# Reshaping a nanobody for a Sedimenticola gamma-glutamylcyclotransferase

The target, gamma-glutamylcyclotransferase from Sedimenticola: MSYLFVYGTLLRAIGHPKQSYITQYCHFHSPGKLRGKLYDIGRYPGVVPSTHTNDWVHGELYQIRQEKPLIQLLDEYEGCSHHFADPHEYRRVLLPIERSDGTIQSAWVYIYTHDTTHLKPILTGDYLTYYHAINN

The starting nanobody: QVQLQESGGGLVQPGGSLRLSCAASGSISSFGDFGWYRQAPGKQRELVAAIFGPGITHYADSVKGRFTISRDNAKNTVYLQMNSLKPEDTAVYYCTADKGRRLPLYWGQGTQVTVSS

The two are predicted to dock like this:
Amino acid sequence: MSYLFVYGTLLRAIGHPKQSYITQYCHFHSPGKLRGKLYDIGRYPGVVPSTHTNDWVHGELYQIRQEKPLIQLLDEYEGCSHHFADPHEYRRVLLPIERSDGTIQSAWVYIYTHDTTHLKPILTGDYLTYYHAINN
Amino acid sequence: QVQLQESGGGLVQPGGSLRLSCAASGSISSFGDFGWYRQAPGKQRELVAAIFGPGITHYADSVKGRFTISRDNAKNTVYLQMNSLKPEDTAVYYCTADKGRRLPLYWGQGTQVTVSS
């Protein structure tokens, strides 16, 4: 059984129409958090994994019902399918996600692969709050 | 600005066929993604089919083998060929497009498809 972690433009409350890719093939499970740093890439975010104890990225954990069709749609959405030239801006990896009760669930995550030196960090690790602040 | 206009909906008998068209205007490029969604009364909108830039297609399980999405880049038009229609396919069908990955999705006004005796 596999899981998906969402931290960016496909969060439920953002209302992106392509959130339908997730609801079509997944069930919402719970909030969760990933150890990492969040950046504003340019109207969308990216996460870089981190081992630092205070680095958290907040998001949504989904239980995947149909992995193949889901991954096909999401790899195209994230630009990391075989149709895109390497190196891809995002890469799909399995990472540990912490639930609110402290338990760990491995989940698919799209991580940012390019240099972040010149990018604006989202220090709260909370894209939803950031998104509403920059769109209001 | 992008504008999308659907056409080709209507009333059809079970087992029949319809071809929906979606004409795009404005700055949509030939490498953008297009999709068809549908929404029946009282139900959530669902993805029916998608076509990604280089021509890769995706279908919901409920329509696989019956529906075909295609595009004509010269006419800036996307099609949904719907065969073997069932009453369950009754819905408003919406065309969607985007200008690139993760950018805002544009929506048409919708076209009604009704499958009934």

The target's site includes helical residues such as K18, Y21, Y25, L73 and Y77, strand residues E89 and Y90, and loop residues such as H16, Y44, H83 and F84. Numbering runs sequentially along each chain, without an antibody scheme.

All structures and binding changes here are computed, and none has been checked by experiment. Each round mutates the baseline, the best design so far. Mutated residues always belong to the nanobody, and the partners they touch belong to the target.

## Round 1: I56V and H58F

Neither CDR2 residue has reliable contacts, since the starting nanobody cannot be placed with confidence. After these mutations, does predicted binding go down?

No, it goes up, and the variant becomes the baseline. V56 rests against H83, while F58 lies among Y25, P69, Q72 and L73. A nonpolar ring plausibly suits this largely hydrophobic patch, though either mutation could be responsible.

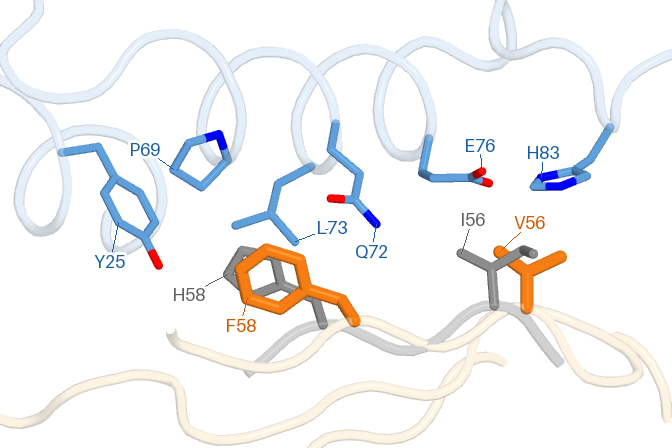
H58F and I56V near target Y25, P69, Q72, L73 and H83, with old side chains gray, new ones orange and target residues blue. The close-ups each come from a single predicted structure, whose polar contacts are dashed; the description keeps to bonds found in a majority of the models.

## Round 2: V56L and R101W

V56 touches H83. In CDR3, R101 lies against Y77, E78, G79 and F84, hydrogen-bonds to E78's backbone and forms a salt bridge with E89. Does this variant enhance binding?

No, predicted binding falls, and the baseline stays. L56 adds H82. W101 bonds to Y77's backbone but loses F84 and the salt bridge. Removing a positive charge beside glutamates may hurt, but the larger leucine could too.

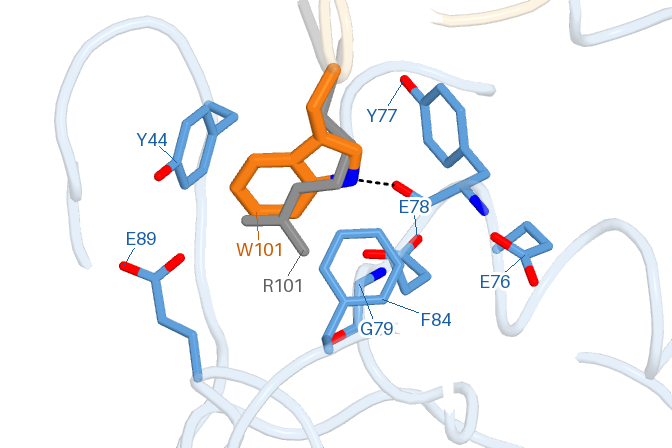
R101W beside target Y77, E78, G79, F84 and E89.

## Round 3: L103G

L103 in CDR3 makes a backbone hydrogen bond to H16. Is glycine here harmful or helpful to the complex?

Helpful, by the prediction, and it is carried forward. G103 only grazes H16, but its neighbors rearrange. R101 trades its bond to E78's backbone for bonds to K18 and E76's backbone, while R102 loses a salt bridge with E89. Glycine probably lets the loop settle more comfortably.

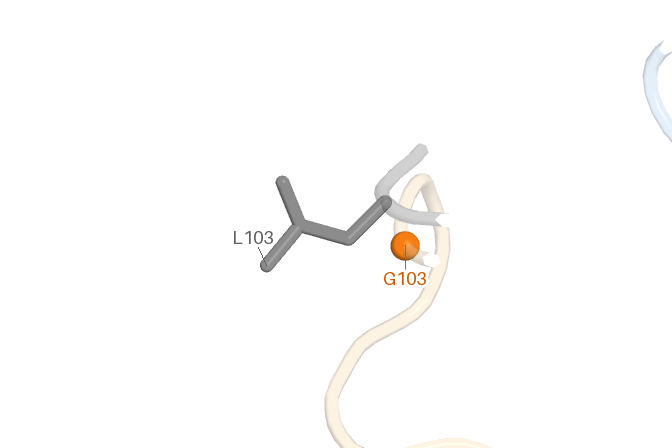
L103G, with no target residue near enough to draw.

## Round 4: D98G and R101Y

D98 in CDR3 forms a salt bridge with K18. R101 hydrogen-bonds to K18, E76 and Y77 and touches G79 and F84. With both mutations, does predicted binding drop?

No, it stays about level, and the baseline is unchanged. G98 has no lasting contact. Y101 keeps the backbone bond to K18 and leans on E76, Y77 and F84. R102 gains a bond to E78's backbone and a salt bridge with E89, perhaps offsetting the losses.

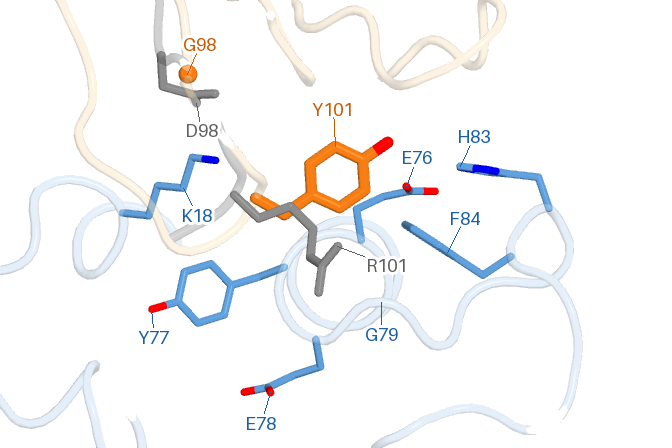
R101Y and D98G near target K18, E76, Y77 and F84.

## Round 5: F52Y and T57V

In CDR2, F52 presses against L73 and E76, and T57 brushes Q72. Does the variant strengthen binding?

No, predicted binding is far weaker, and both mutations are dropped. The nanobody can no longer be placed reliably. An added hydroxyl might crowd position 52, but valine's effect cannot be separated from it.

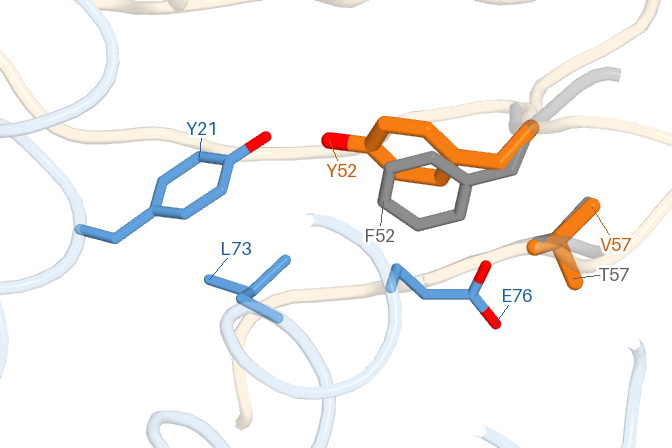
F52Y and T57V laid onto the earlier pose, near target Y21, L73 and E76.

## Round 6: F52R and R101K

F52 contacts L73 and E76, while R101 spans K18, E76, Y77, G79 and F84. Do these mutations harm or help the complex?

They harm it badly in the prediction, so neither is kept. No dependable pose emerges. Arginine may be a poor partner for hydrophobic L73, and lysine lacks the flat guanidinium group of R101. Either could contribute.

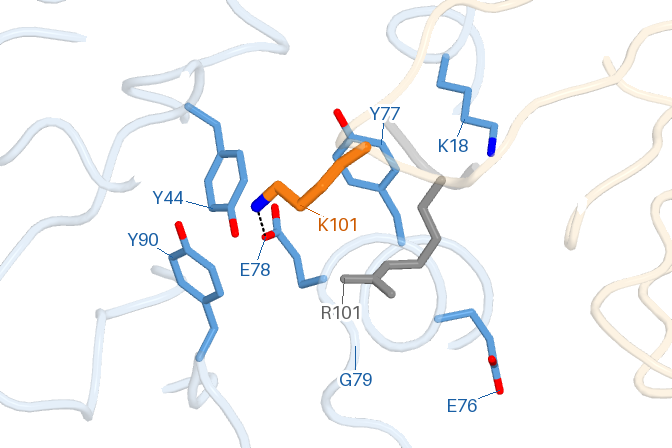
R101K near target K18, E76, Y77, E78 and G79.

## Round 7: G103Y

G103 makes only faint contact with H16. After this mutation, is predicted binding lower?

Yes, much lower, and glycine stays. Y103 hardly reaches H16 either. R101 gains E78 and E89 but loses its bonds to K18 and E76, and R102 loses its backbone bond to H16. Since leucine also trails glycine, bulk here probably constrains the loop.

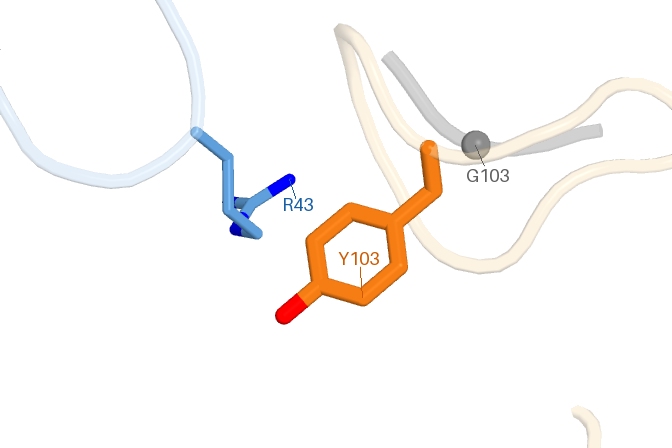
G103Y beside target R43.

## Round 8: F58Y

F58 sits among Y25, P69, Q72 and L73. Does tyrosine enhance binding?

No, it sharply reduces predicted binding and is discarded. Y58 hydrogen-bonds to Y25 and keeps L73, but loses P69 and Q72. R101 also shifts from E76 toward E78 and E89. The new bond apparently cannot repay the cost of fitting a polar hydroxyl into this patch.

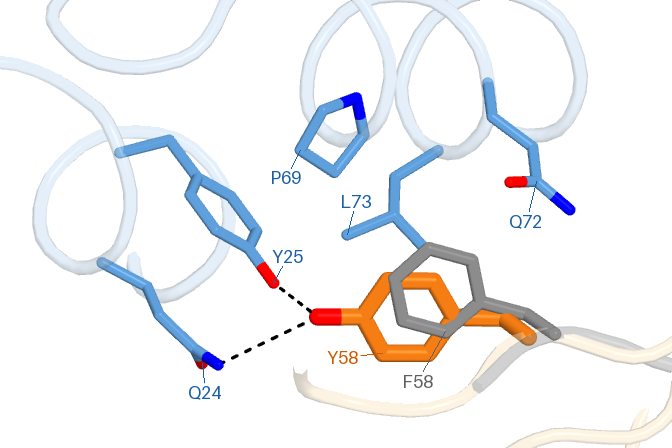
F58Y among target Q24, Y25, P69, Q72 and L73.

## Round 9: D33S and T57G

D33 in CDR1 just reaches K18, and T57 just reaches Q72. Is this pair harmful or helpful?

The prediction finds it helpful, and both mutations join the baseline. S33 remains marginal, while G57 makes a backbone hydrogen bond to Q72. R101 gives up its bond to E76. Glycine may let the CDR2 backbone approach the helix, though serine could share the credit.

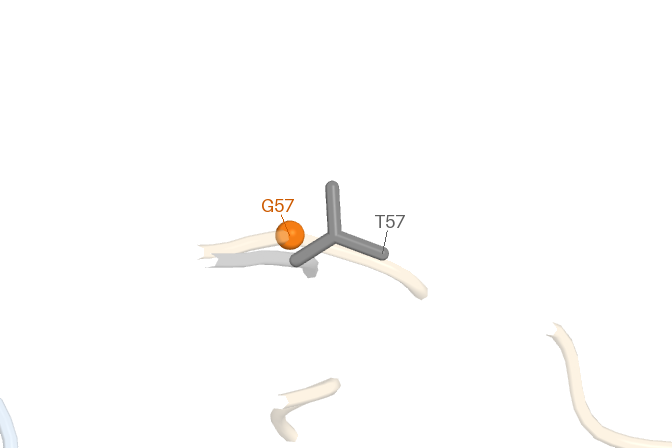
T57G, with no target residue close enough to show.

## Round 10: F52I and G57T

F52 rests on L73 and E76, and G57's backbone bonds to Q72. After these mutations, does predicted binding fall?

Yes, steeply, and the baseline stands. The pose becomes uncertain. Threonine supported a pose in earlier designs, so suspicion falls mainly on isoleucine, which is hydrophobic but lacks a flat ring.

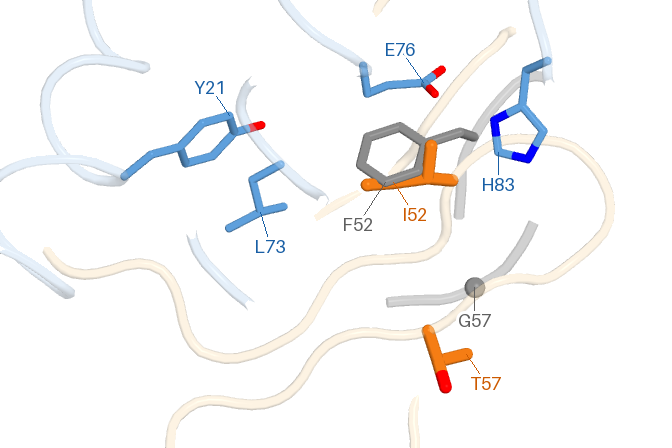
F52I and G57T near target Y21, L73, E76 and H83.

## Round 11: R101K

R101 bonds through its backbone to K18, bonds to Y77's backbone, and lies against Y77, G79 and F84. Does lysine alone improve binding?

No, predicted binding is greatly reduced, and arginine stays. K101 exchanges those contacts for a salt bridge with E89. V56 loses H83, and R102 and G103 lose backbone bonds to H16. Charge alone seems insufficient, and a broad, flat side chain may matter more.

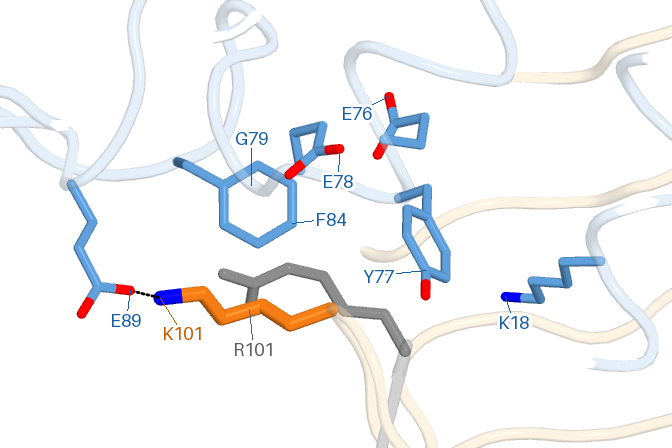
R101K near target K18, Y77, G79, F84 and E89.

## Round 12: R101H and R102Q

R101 reaches K18, Y77, G79 and F84. R102 bonds through its backbone to H16, lies against Y44 and Y77, and forms a salt bridge with E78. Does replacing both harm or help?

It does severe predicted harm, and the variant is set aside. The pose shifts. H101 bonds to E78 and meets Y44, Y77 and Y90, while Q102 keeps only Y44. Framework residues Y37 and L47 lose hydrogen bonds to S20 and Q24. The arginines together probably help hold the nanobody's orientation.

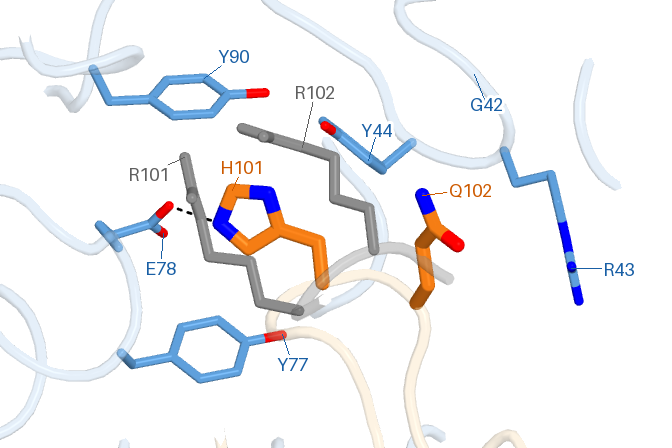
R101H and R102Q near target Y44, Y77, E78 and Y90, with the old binder laid onto the new pose.

## Round 13: F52V and F58D

F52 covers L73 and E76, and F58 covers Y25, P69, Q72 and L73. Does predicted binding decline after these mutations?

Yes, drastically, and neither is retained. No trustworthy placement remains. Losing both rings likely uncovers the patch around L73, where aspartate's charge would also fit poorly.

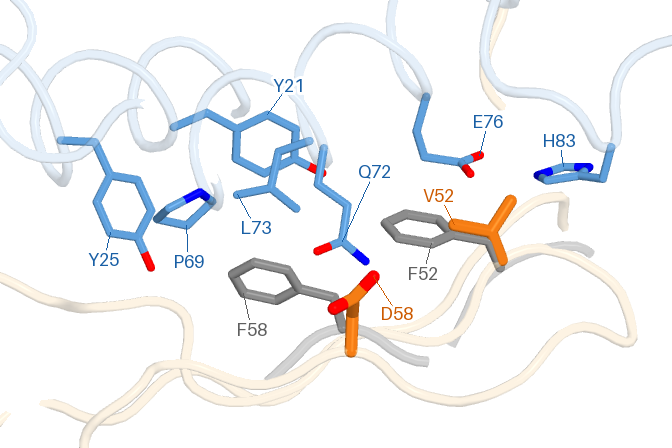
F58D and F52V laid onto the earlier pose, near target Y25, P69, Q72, L73 and E76.

## Round 14: R102G and L105M

R102 engages H16, Y44, Y77 and E78, while L105 in CDR3 touches P17. Does this variant enhance binding?

No, predicted binding falls a long way, and the baseline holds. M105 keeps P17 and adds K18, but G102 merely skims R43 and Y77. R101 moves toward Y44, E78 and Y90, abandoning K18, G79 and F84. The missing arginine is the likelier cause, though it is not isolated.

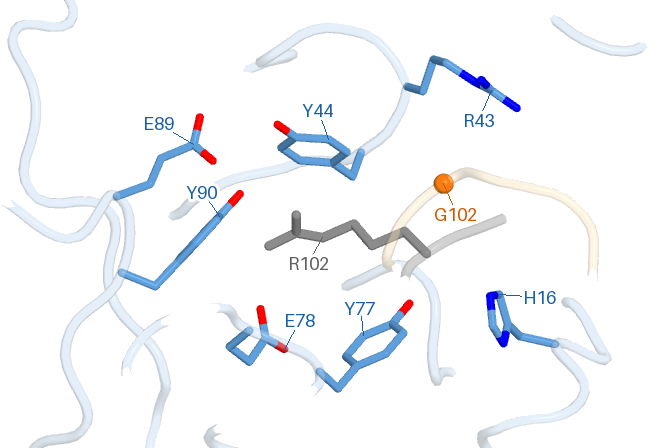
R102G near target H16, R43, Y44, Y77 and E78.

## Round 15: D98G

D98 pairs with K18 in a salt bridge. Is glycine, on its own, harmful or helpful?

It is predicted to be harmful, so aspartate stays. G98 holds no contact and the nanobody's P54 loses H83, although E46 gains Q24 and R101 gains E78. The salt bridge probably contributes. Round 4 may have masked its loss through R101Y, though that baseline also differed.

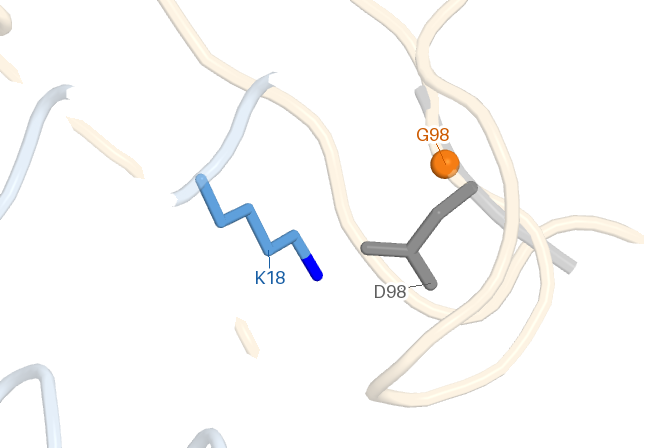
D98G beside target K18.

## Round 16: F58Y and R102F

F58 contacts Y25, P69, Q72 and L73, and R102 contacts H16, Y44, Y77 and E78. With these mutations, does predicted binding go down?

Yes, by a wide margin, and both are rejected. Y58 again bonds to Y25 and loses P69. F102 keeps its partners and adds Y90, but cannot form the salt bridge. R101 loses its bond to K18. F58Y was already costly alone, so F102's share is unclear.

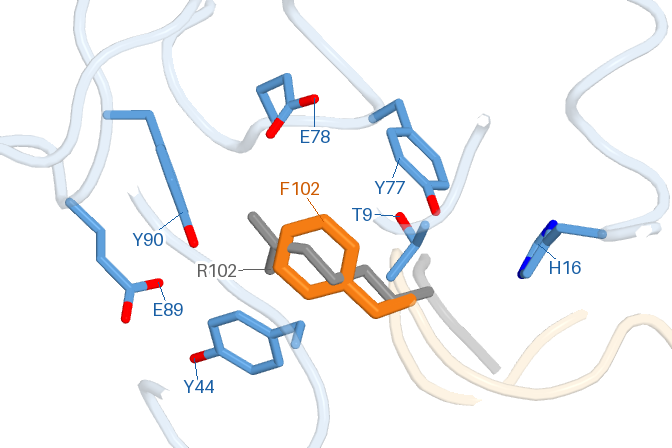
R102F among target H16, Y44, Y77, E78 and Y90.

## Round 17: F52K and F58A

Both phenylalanines touch L73, with F52 also meeting E76 and F58 meeting Y25, P69 and Q72. Does the variant increase binding?

No, predicted binding drops heavily, and the baseline remains. The nanobody has no credible pose. Lysine and alanine presumably cannot replace the rings' nonpolar surface, even with acidic E76 nearby.

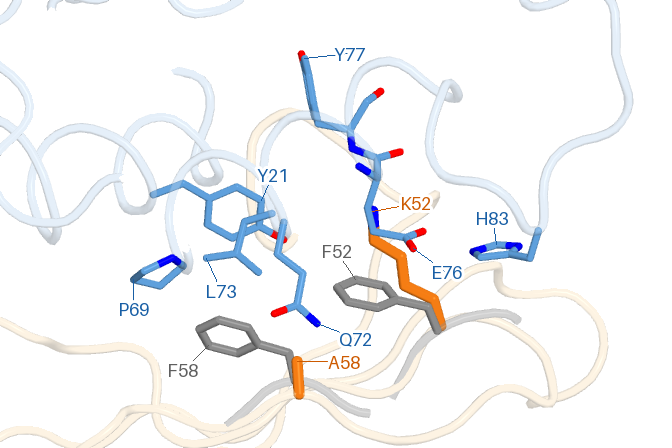
F52K and F58A laid onto the earlier pose, near target P69, Q72, L73 and E76.

## What does this target want from a binder?

The best design comes from round 9 and carries D33S, I56V, T57G, H58F and L103G. It has a confidently modelled interface and is predicted to bind far better than the start.

Its sequence: QVQLQESGGGLVQPGGSLRLSCAASGSISSFGSFGWYRQAPGKQRELVAAIFGPGVGFYADSVKGRFTISRDNAKNTVYLQMNSLKPEDTAVYYCTADKGRRGPLYWGQGTQVTVSS

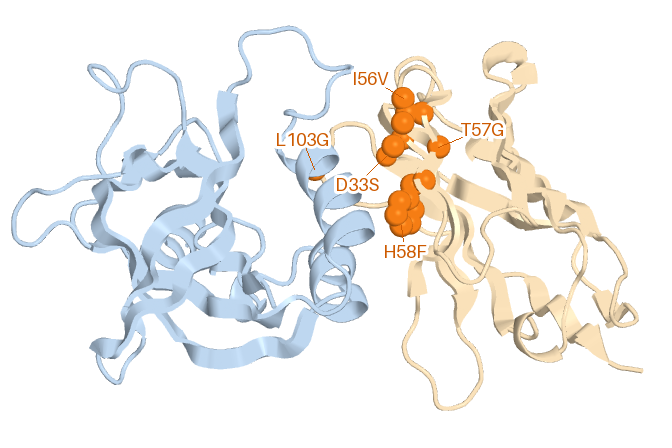
The final complex, with the target pale blue, the binder pale orange and side chains that differ from the start as orange spheres.

In CDR2, the predictions favor phenylalanines at 52 and 58 over the target's L73 patch, although position 52 was never changed alone. P54 and V56 meet H83, and a flexible G57 bonds to Q72. Framework Y37 and L47 support the pose at S20, Y21, Q24 and L73.

In CDR3, they favor acidic D98 opposite K18, R101 along Y77, G79 and F84, and R102 against Y44 and Y77 with its charge paired to E78. Glycine suits position 103, beside H16, and nonpolar L105 covers P17.

They weigh against a hydroxyl at 58, lysine at 101, bulk at 103 and removing D98's charge alone. Variants that lose F52 or R102 also fare poorly. A new hydrogen bond or salt bridge is not expected to help when it displaces the surrounding contacts.